Interviewer: Which surface of the target does this minibinder cover?

Designer: One edge and part of the face of a beta sheet in a DUF3570 domain-containing protein from Pedobacter. The binder's first strand pairs with the target's last, while its first helix lies across the sheet. Every structure and outcome here comes from computer prediction, not from measurement.

Interviewer: The target sequence is: MLSVDLRSETLPDKRYKLPIGLRMNYFLDDHFVIRTFYRYYMDNWGIRAHTAELEIPVKINSFFSISPFYRYNNQVGTKYFAPYGQHAPSAQYFTSDYDLSTLTSDFYGAGIRFAPPKGVFGWQRLNMLELRYGHYSRSTSLVSNIVSLNLKFK

The starting binder is: QHDPPQVLSLARDILQHQADYDDDDDDDDEVTLSIFFFFVYNKNKNKLFLVIAIRKNDSRKIFLFQ

A model of the two together, with the target as the first chain:
């Protein structure tokens, strides 16, 4: 039985992606580090993207740190993108998926990290607990508040 | 309306970026568990989505709720 795809897009069968990234960590002293990340992305759909991130872990004491962060993304959308209903009737490939459009985004927040030698809450197998909050916003209409809990077990 | 693919794409991107950072710090004997809550809102459509994503080391599962 043939299924009908009601999504109004057609894109090439294969996608070849090339991400090129650089990560650098500068240990300024015993109390904080400057962590930077940059990535350039390109693919055969014509998408080009720049991602830049800065995170500055600040050690409050030997078991506790606070890490503010900021990430910026700038994307040039696929050459196959147009808003719904604006595609040429003869176009071989087309999409109205805004993830593939030209957009920017900002993601910023902070995390706390707690790693006591006797274990978090005294649980020796639980080496580290991290709670992060960030606000994500696109140049389009999408926003998100993101909370994460990270645990490391021995 | 095609918000679910956008929302899932956001979740995958955030999880992948964190996994790339974690690889530098991981010990061979440690297990890393990450739980993400995404409260996603589209201003133009007044729609709210909840995504819960769980990553255990290199494995991940993503759940979308409307």

That binder begins as the current lead. Its strand residue F38 rests against target I146. If F38->L were the only difference, would binding stay the same?

Designer: No, it is predicted to decrease. Leucine still meets I146, and binder Y21 gains hydrogen bonds to target R35 and E55, but the smaller side chain may cover I146 less well.

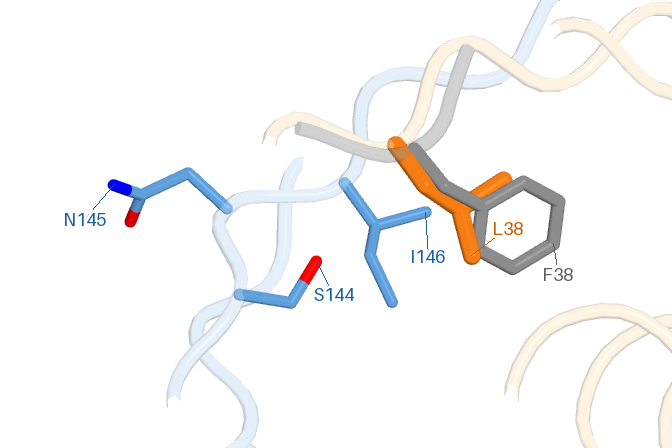
F38->L beside target S144, N145 and I146, with the old side chain gray, the new one orange and target residues blue. The close-ups each come from a single predicted structure, whose polar contacts are dashed; the discussion ignores those that don't recur across predictions.

Interviewer: Binder D13, on the helix, forms a salt bridge with target R71, and strand residue F36 leans on target S148. Is D13->N + F36->A likely to hurt?

Designer: Yes, the prediction is worse. N13 only grazes R71, A36 stays against S148, and the binder shifts, losing the bridge from its D24 to target R23. The missing charge or the missing ring could be responsible.

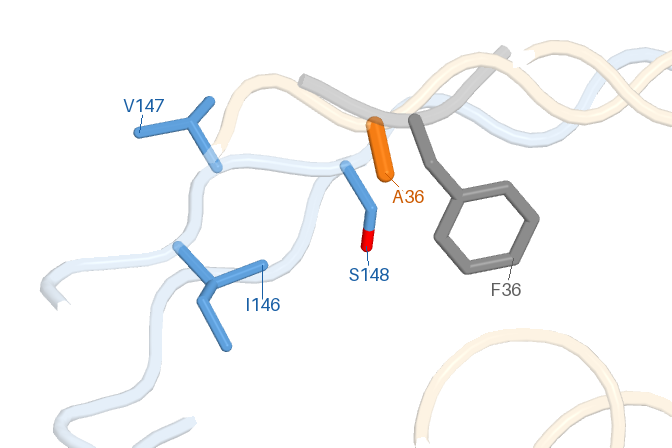
F36->A with target I146, V147 and S148.

Interviewer: N44, in a binder loop, touches target S141. Should I worry about N44->L?

Designer: Yes, binding is predicted to worsen. Leucine finds no lasting contact, and helix contacts rearrange. A small polar residue probably suits this spot beside a serine better.

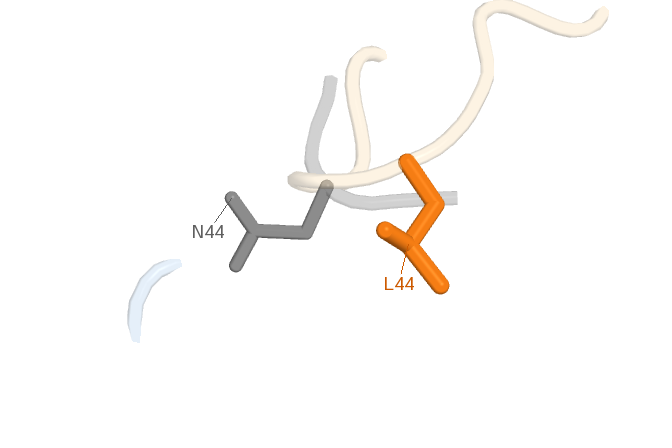
N44->L, with the old binder laid onto the new pose and no target residue close enough to draw.

Interviewer: Binder F39 makes backbone hydrogen bonds to target S144 and N145 and also lies against N145. Is the binder improved by F39->K?

Designer: It appears not; predicted binding hardly changes. Lysine gives up the packing but keeps both bonds, suggesting that the backbone does the work here.

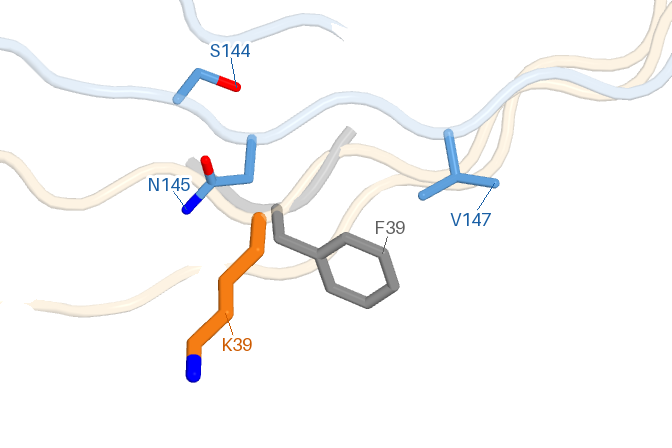
F39->K with target S144, N145 and V147.

Interviewer: Binder L10 sits on target Y136, and binder I35 pairs with the backbone of target L149. True or false: L10->Y + I35->Y strengthens binding.

Designer: False; predicted binding is far weaker, and the candidate has no reliable placement. Either bulky ring might crowd its surroundings, but there are no trustworthy contacts to tell us.

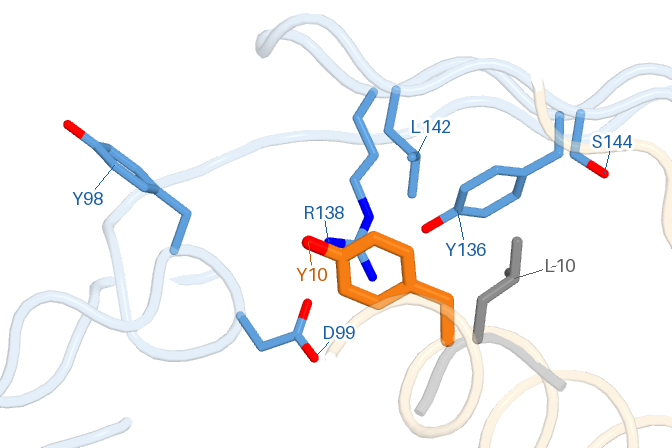
L10->Y laid onto the earlier pose, with target Y98, D99, Y136, R138, L142 and S144.

Interviewer: Binder Y41 meets target V143 through both backbone bonding and packing. How would a candidate carrying Y41->K fare?

Designer: Likely on par with the current lead. The packing goes and the backbone bond stays. As at position 39, the ring seems dispensable while the strands remain paired.

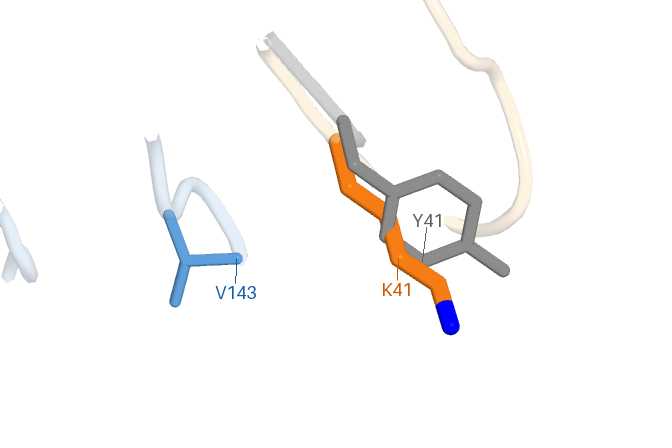
Y41->K with target V143.

Interviewer: Binder Q18 hydrogen-bonds to target N150, while binder L33 pairs with and rests on target L151. With Q18->T + L33->M, would binding stay the same?

Designer: Yes, it is predicted to stay about level. T18 loses N150 and just brushes target R71. M33 keeps the backbone bond and leans on target F153 instead. One hydrophobic contact may replace another, and Q18's bond looks nonessential.

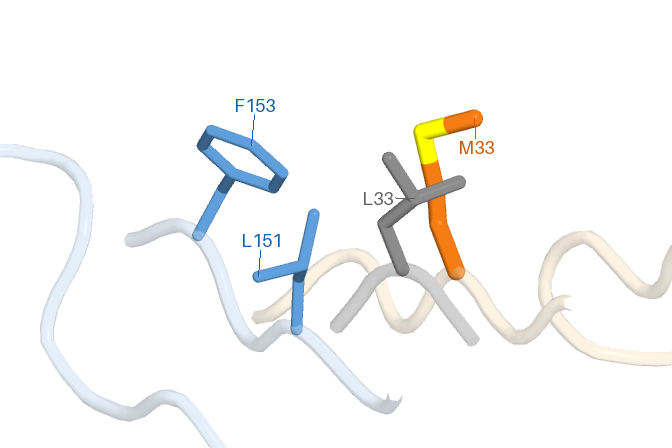
L33->M with target L151 and F153.

Interviewer: Binder D24 bridges to target R23, and binder V40 nestles against target L142 and S144. Is D24->I + V40->L likely to hurt?

Designer: Yes, badly, in the prediction. I24 holds no stable contact, L40 keeps valine's partners, and binder H17 loses its packing on target F37 and E53. The lost salt bridge is a plausible cause, though the larger leucine could also disturb the fit.

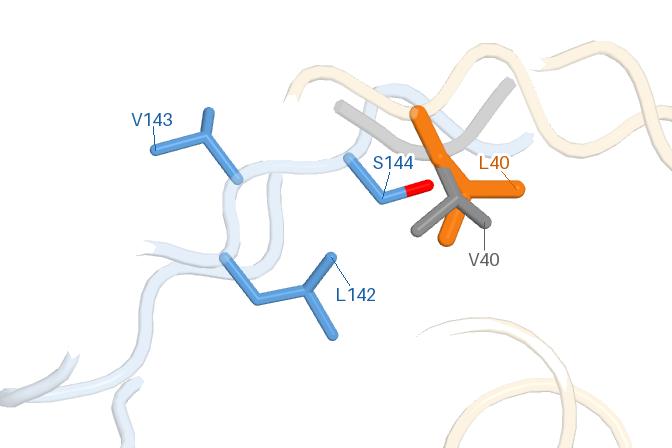
V40->L with target L142, V143 and S144.

Interviewer: Binder H17 touches target F37, E53 and R71, hydrogen-bonding to E53, and binder L33 lies on target L151. Should H17->A + L33->H worry me?

Designer: Yes, predicted binding drops sharply, with no convincing bound arrangement. Alanine strips away a well-connected side chain, while histidine brings polarity to a hydrophobic spot. Either could explain it.

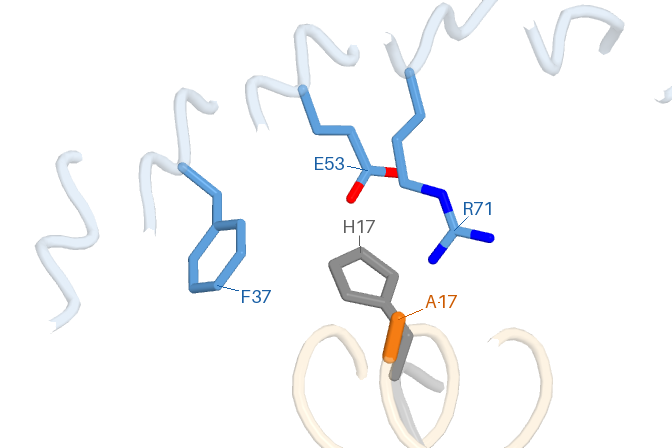
H17->A laid onto the earlier pose, with target F37, E53 and R71.

Interviewer: Binder H2 has no regular partner, and binder K43 bonds to target S141 backbone to backbone. Does H2->N + K43->H improve things?

Designer: It appears not; modelled binding worsens. N2 remains unengaged, and H43 keeps the bond and adds packing on S141. These contacts don't explain the decline.

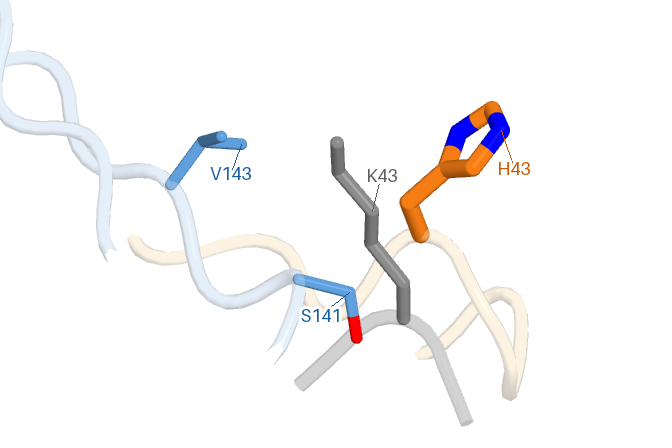
K43->H with target S141 and V143.

Interviewer: S9, on the binder's helix, touches and hydrogen-bonds to target D99. R60, in its third strand, has no consistent contact. True or false: S9->R + R60->Q strengthens binding.

Designer: True, predicted binding improves, and this candidate becomes the current lead with both mutations. R9 forms salt bridges with target D97 and D99, although binder D13 loses its bridge to target R71. A long, positive side chain suits that acidic loop and probably helps. Q60 stays off the interface, but its effect can't be separated out.

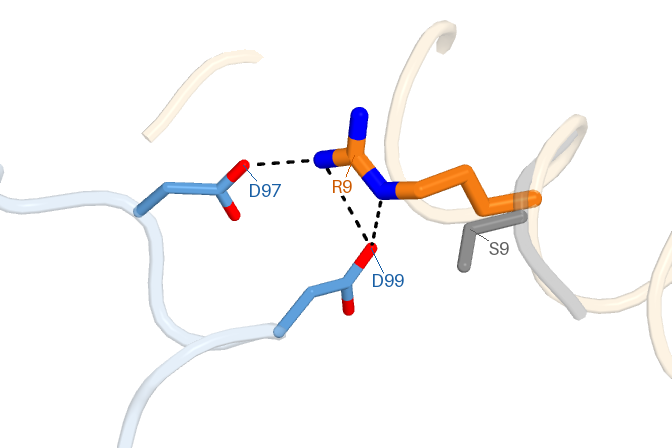
S9->R with target D97 and D99.

Interviewer: Binder E30, in a loop, hydrogen-bonds to target N127, and binder V31 pairs with target F153. How would E30->R + V31->L fare?

Designer: Likely level with the current lead. Both new residues bond to the F153 backbone; R30 touches target K154, and L31 rests on F153. Binder D29 takes over the bond to N127, so this end seems able to trade contacts.

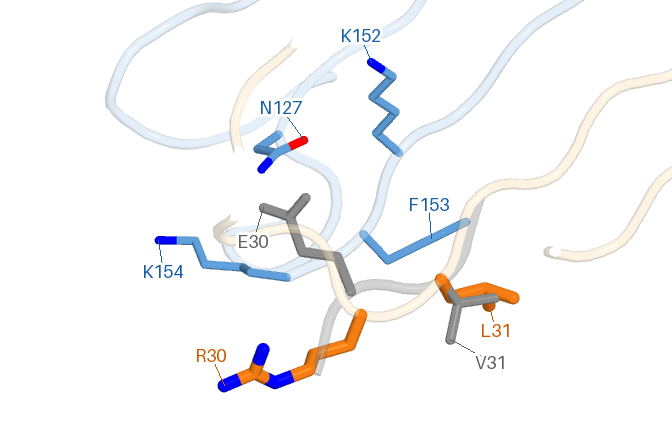
E30->R + V31->L with target N127, K152, F153 and K154.

Interviewer: Back to binder F36, against target S148. If F36->R were the only difference, would binding stay the same?

Designer: No, it is predicted to fall steeply. Arginine turns to target N150 and hydrogen-bonds there. The binder shifts, and its Q6, Q18 and E30 lose their bonds to the target. A flexible, charged chain seems a poor substitute for the ring's packing.

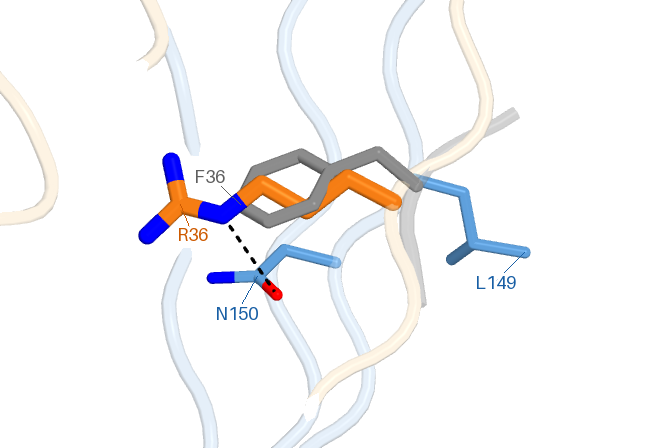
F36->R with target L149 and N150, the old binder laid onto the new pose.

Interviewer: Binder loop residue D29 only skims target F153 and K154. Is D29->W likely to hurt?

Designer: No, the modelled interaction stays about the same. Tryptophan lies against target N127, K152 and K154, while binder E30 swaps N127 for other partners. Extra contact at this polar rim apparently buys little.

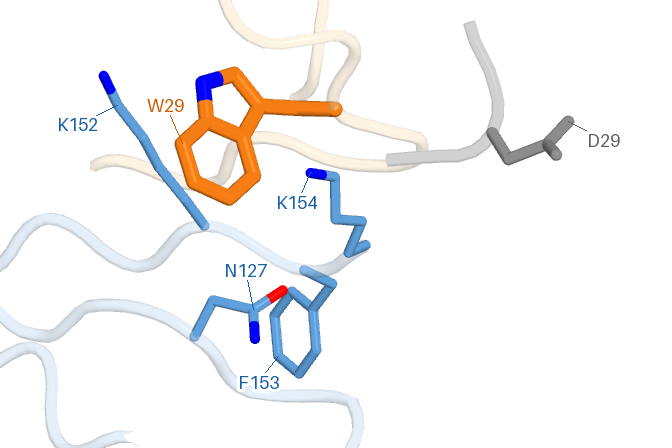
D29->W with target N127, K152, F153 and K154, the old binder laid onto the new pose.

Interviewer: Binder I35 pairs with the backbone of target L149. Should I be concerned about I35->P?

Designer: Yes, predicted binding is much worse, and no dependable pose emerges. Proline lacks the amide hydrogen used in strand pairing and fits poorly in a sheet, so it probably disrupts the shared edge.

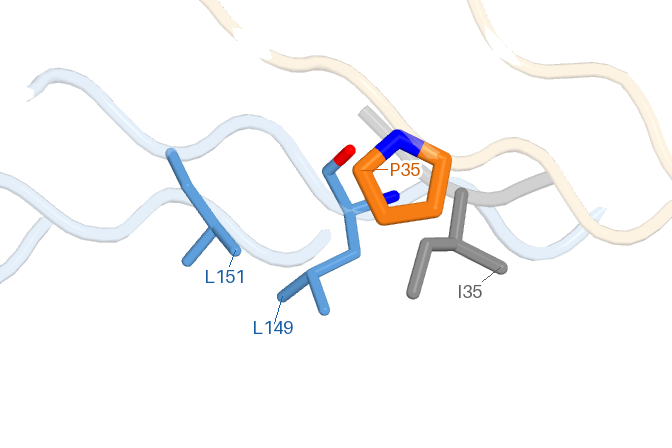
I35->P with target L149 and L151.

Interviewer: Binder L33 still pairs with and rests on target L151. Is the binder improved by L33->M alone?

Designer: It appears not; the prediction is essentially unchanged. Methionine again keeps the backbone bond and moves its packing to target F153. Either hydrophobic side chain seems to serve.

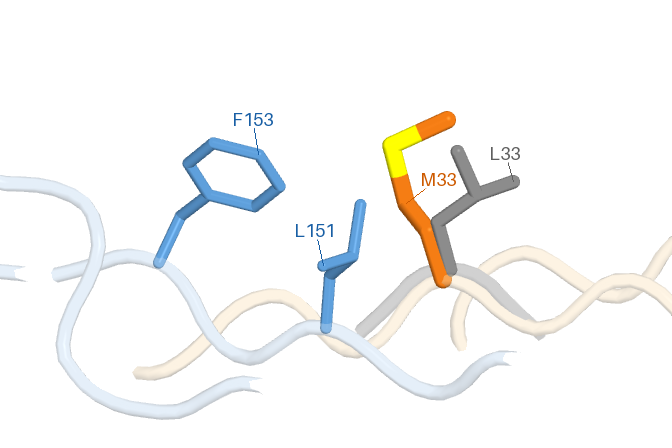
L33->M with target L151 and F153.

Interviewer: Binder R9 bridges to target D97 and D99, and binder F36 sits on target S148. True or false: R9->S + F36->L strengthens binding.

Designer: False; predicted binding gets far weaker. Serine offers only a hydrogen bond to D99, while leucine still touches S148. Losing the salt bridges probably costs something, but every candidate replacing F36 has also fared worse, so both mutations may contribute.

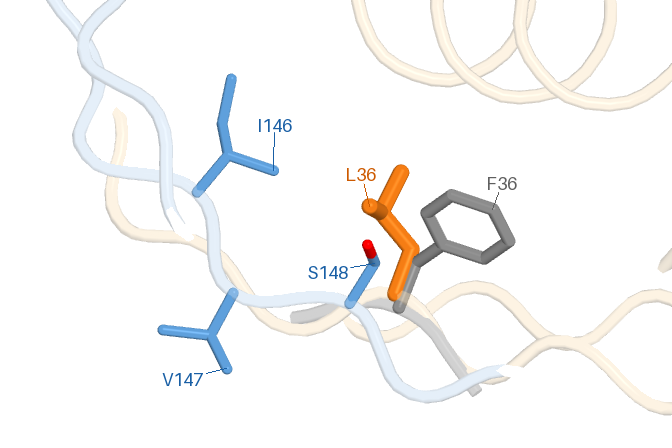
F36->L with target I146, V147 and S148.

Interviewer: In the current lead, binder helix residue Y21 lies against target R23, R35, F37 and E53. How would Y21->R fare?

Designer: Likely better, and it becomes the current lead. Arginine reaches a different patch, forming salt bridges with target E55 and E130 and resting on R132. It comes close to the like charges of target R113 and R132, but the two glutamates apparently outweigh that repulsion.

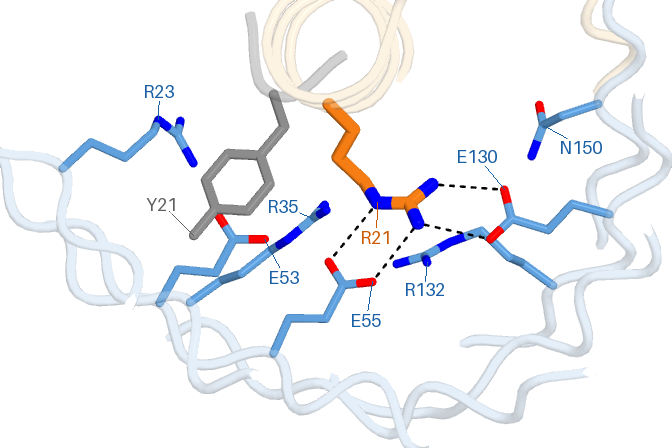
Y21->R with target R23, R35, E53, E55, E130, R132 and N150.

Interviewer: Which design is best overall?

Designer: The one carrying S9->R + R60->Q + Y21->R. It is predicted to bind far better than the start, with a confidently modelled interface.

Its sequence is: QHDPPQVLRLARDILQHQADRDDDDDDDDEVTLSIFFFFVYNKNKNKLFLVIAIRKNDSQKIFLFQ

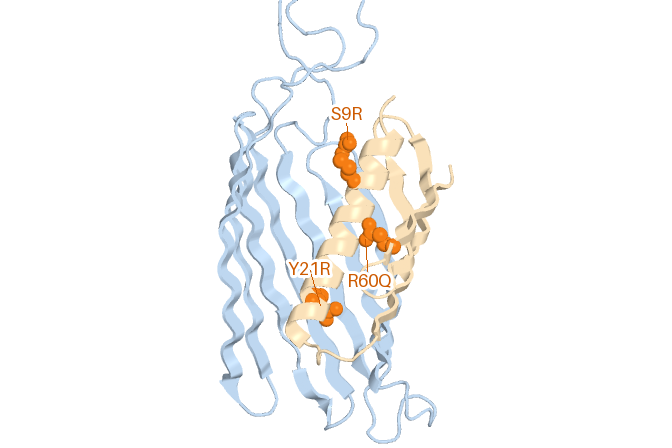
The final complex, with the target pale blue, the binder pale orange and side chains that differ from the start shown as orange spheres.

Interviewer: So what does this target want from a binder?

Designer: The predictions favor an unbroken strand pairing, running from binder V31 at target F153 to binder K43 at target S141. Along it, they prefer phenylalanine at binder positions 36 and 38, over target S148 and I146. Position 33 accepts leucine or methionine, and positions 39 and 41 each tolerate lysine, probably because their backbones matter most.

On the helix, they favor charges matched to the local surface: arginine at 21 for target E55 and E130, and probably at 9 for target D97 and D99. The final model also has binder D13 bridging to target R71 again, D24 to target R23, and D25 to target R35 and R113. Binder L10 and I14 supply hydrophobic packing, and H17 bonds to target E53. These look worth keeping, though none of them changes alone in any candidate.

The predictions argue against proline in the paired strand, arginine at 36, and leucine at 38 or 44. Adding bulk or changing charge around binder positions 29 to 31 brings no predicted gain, so the better prospect is a charged side chain that reaches opposite charges while the strand stays intact.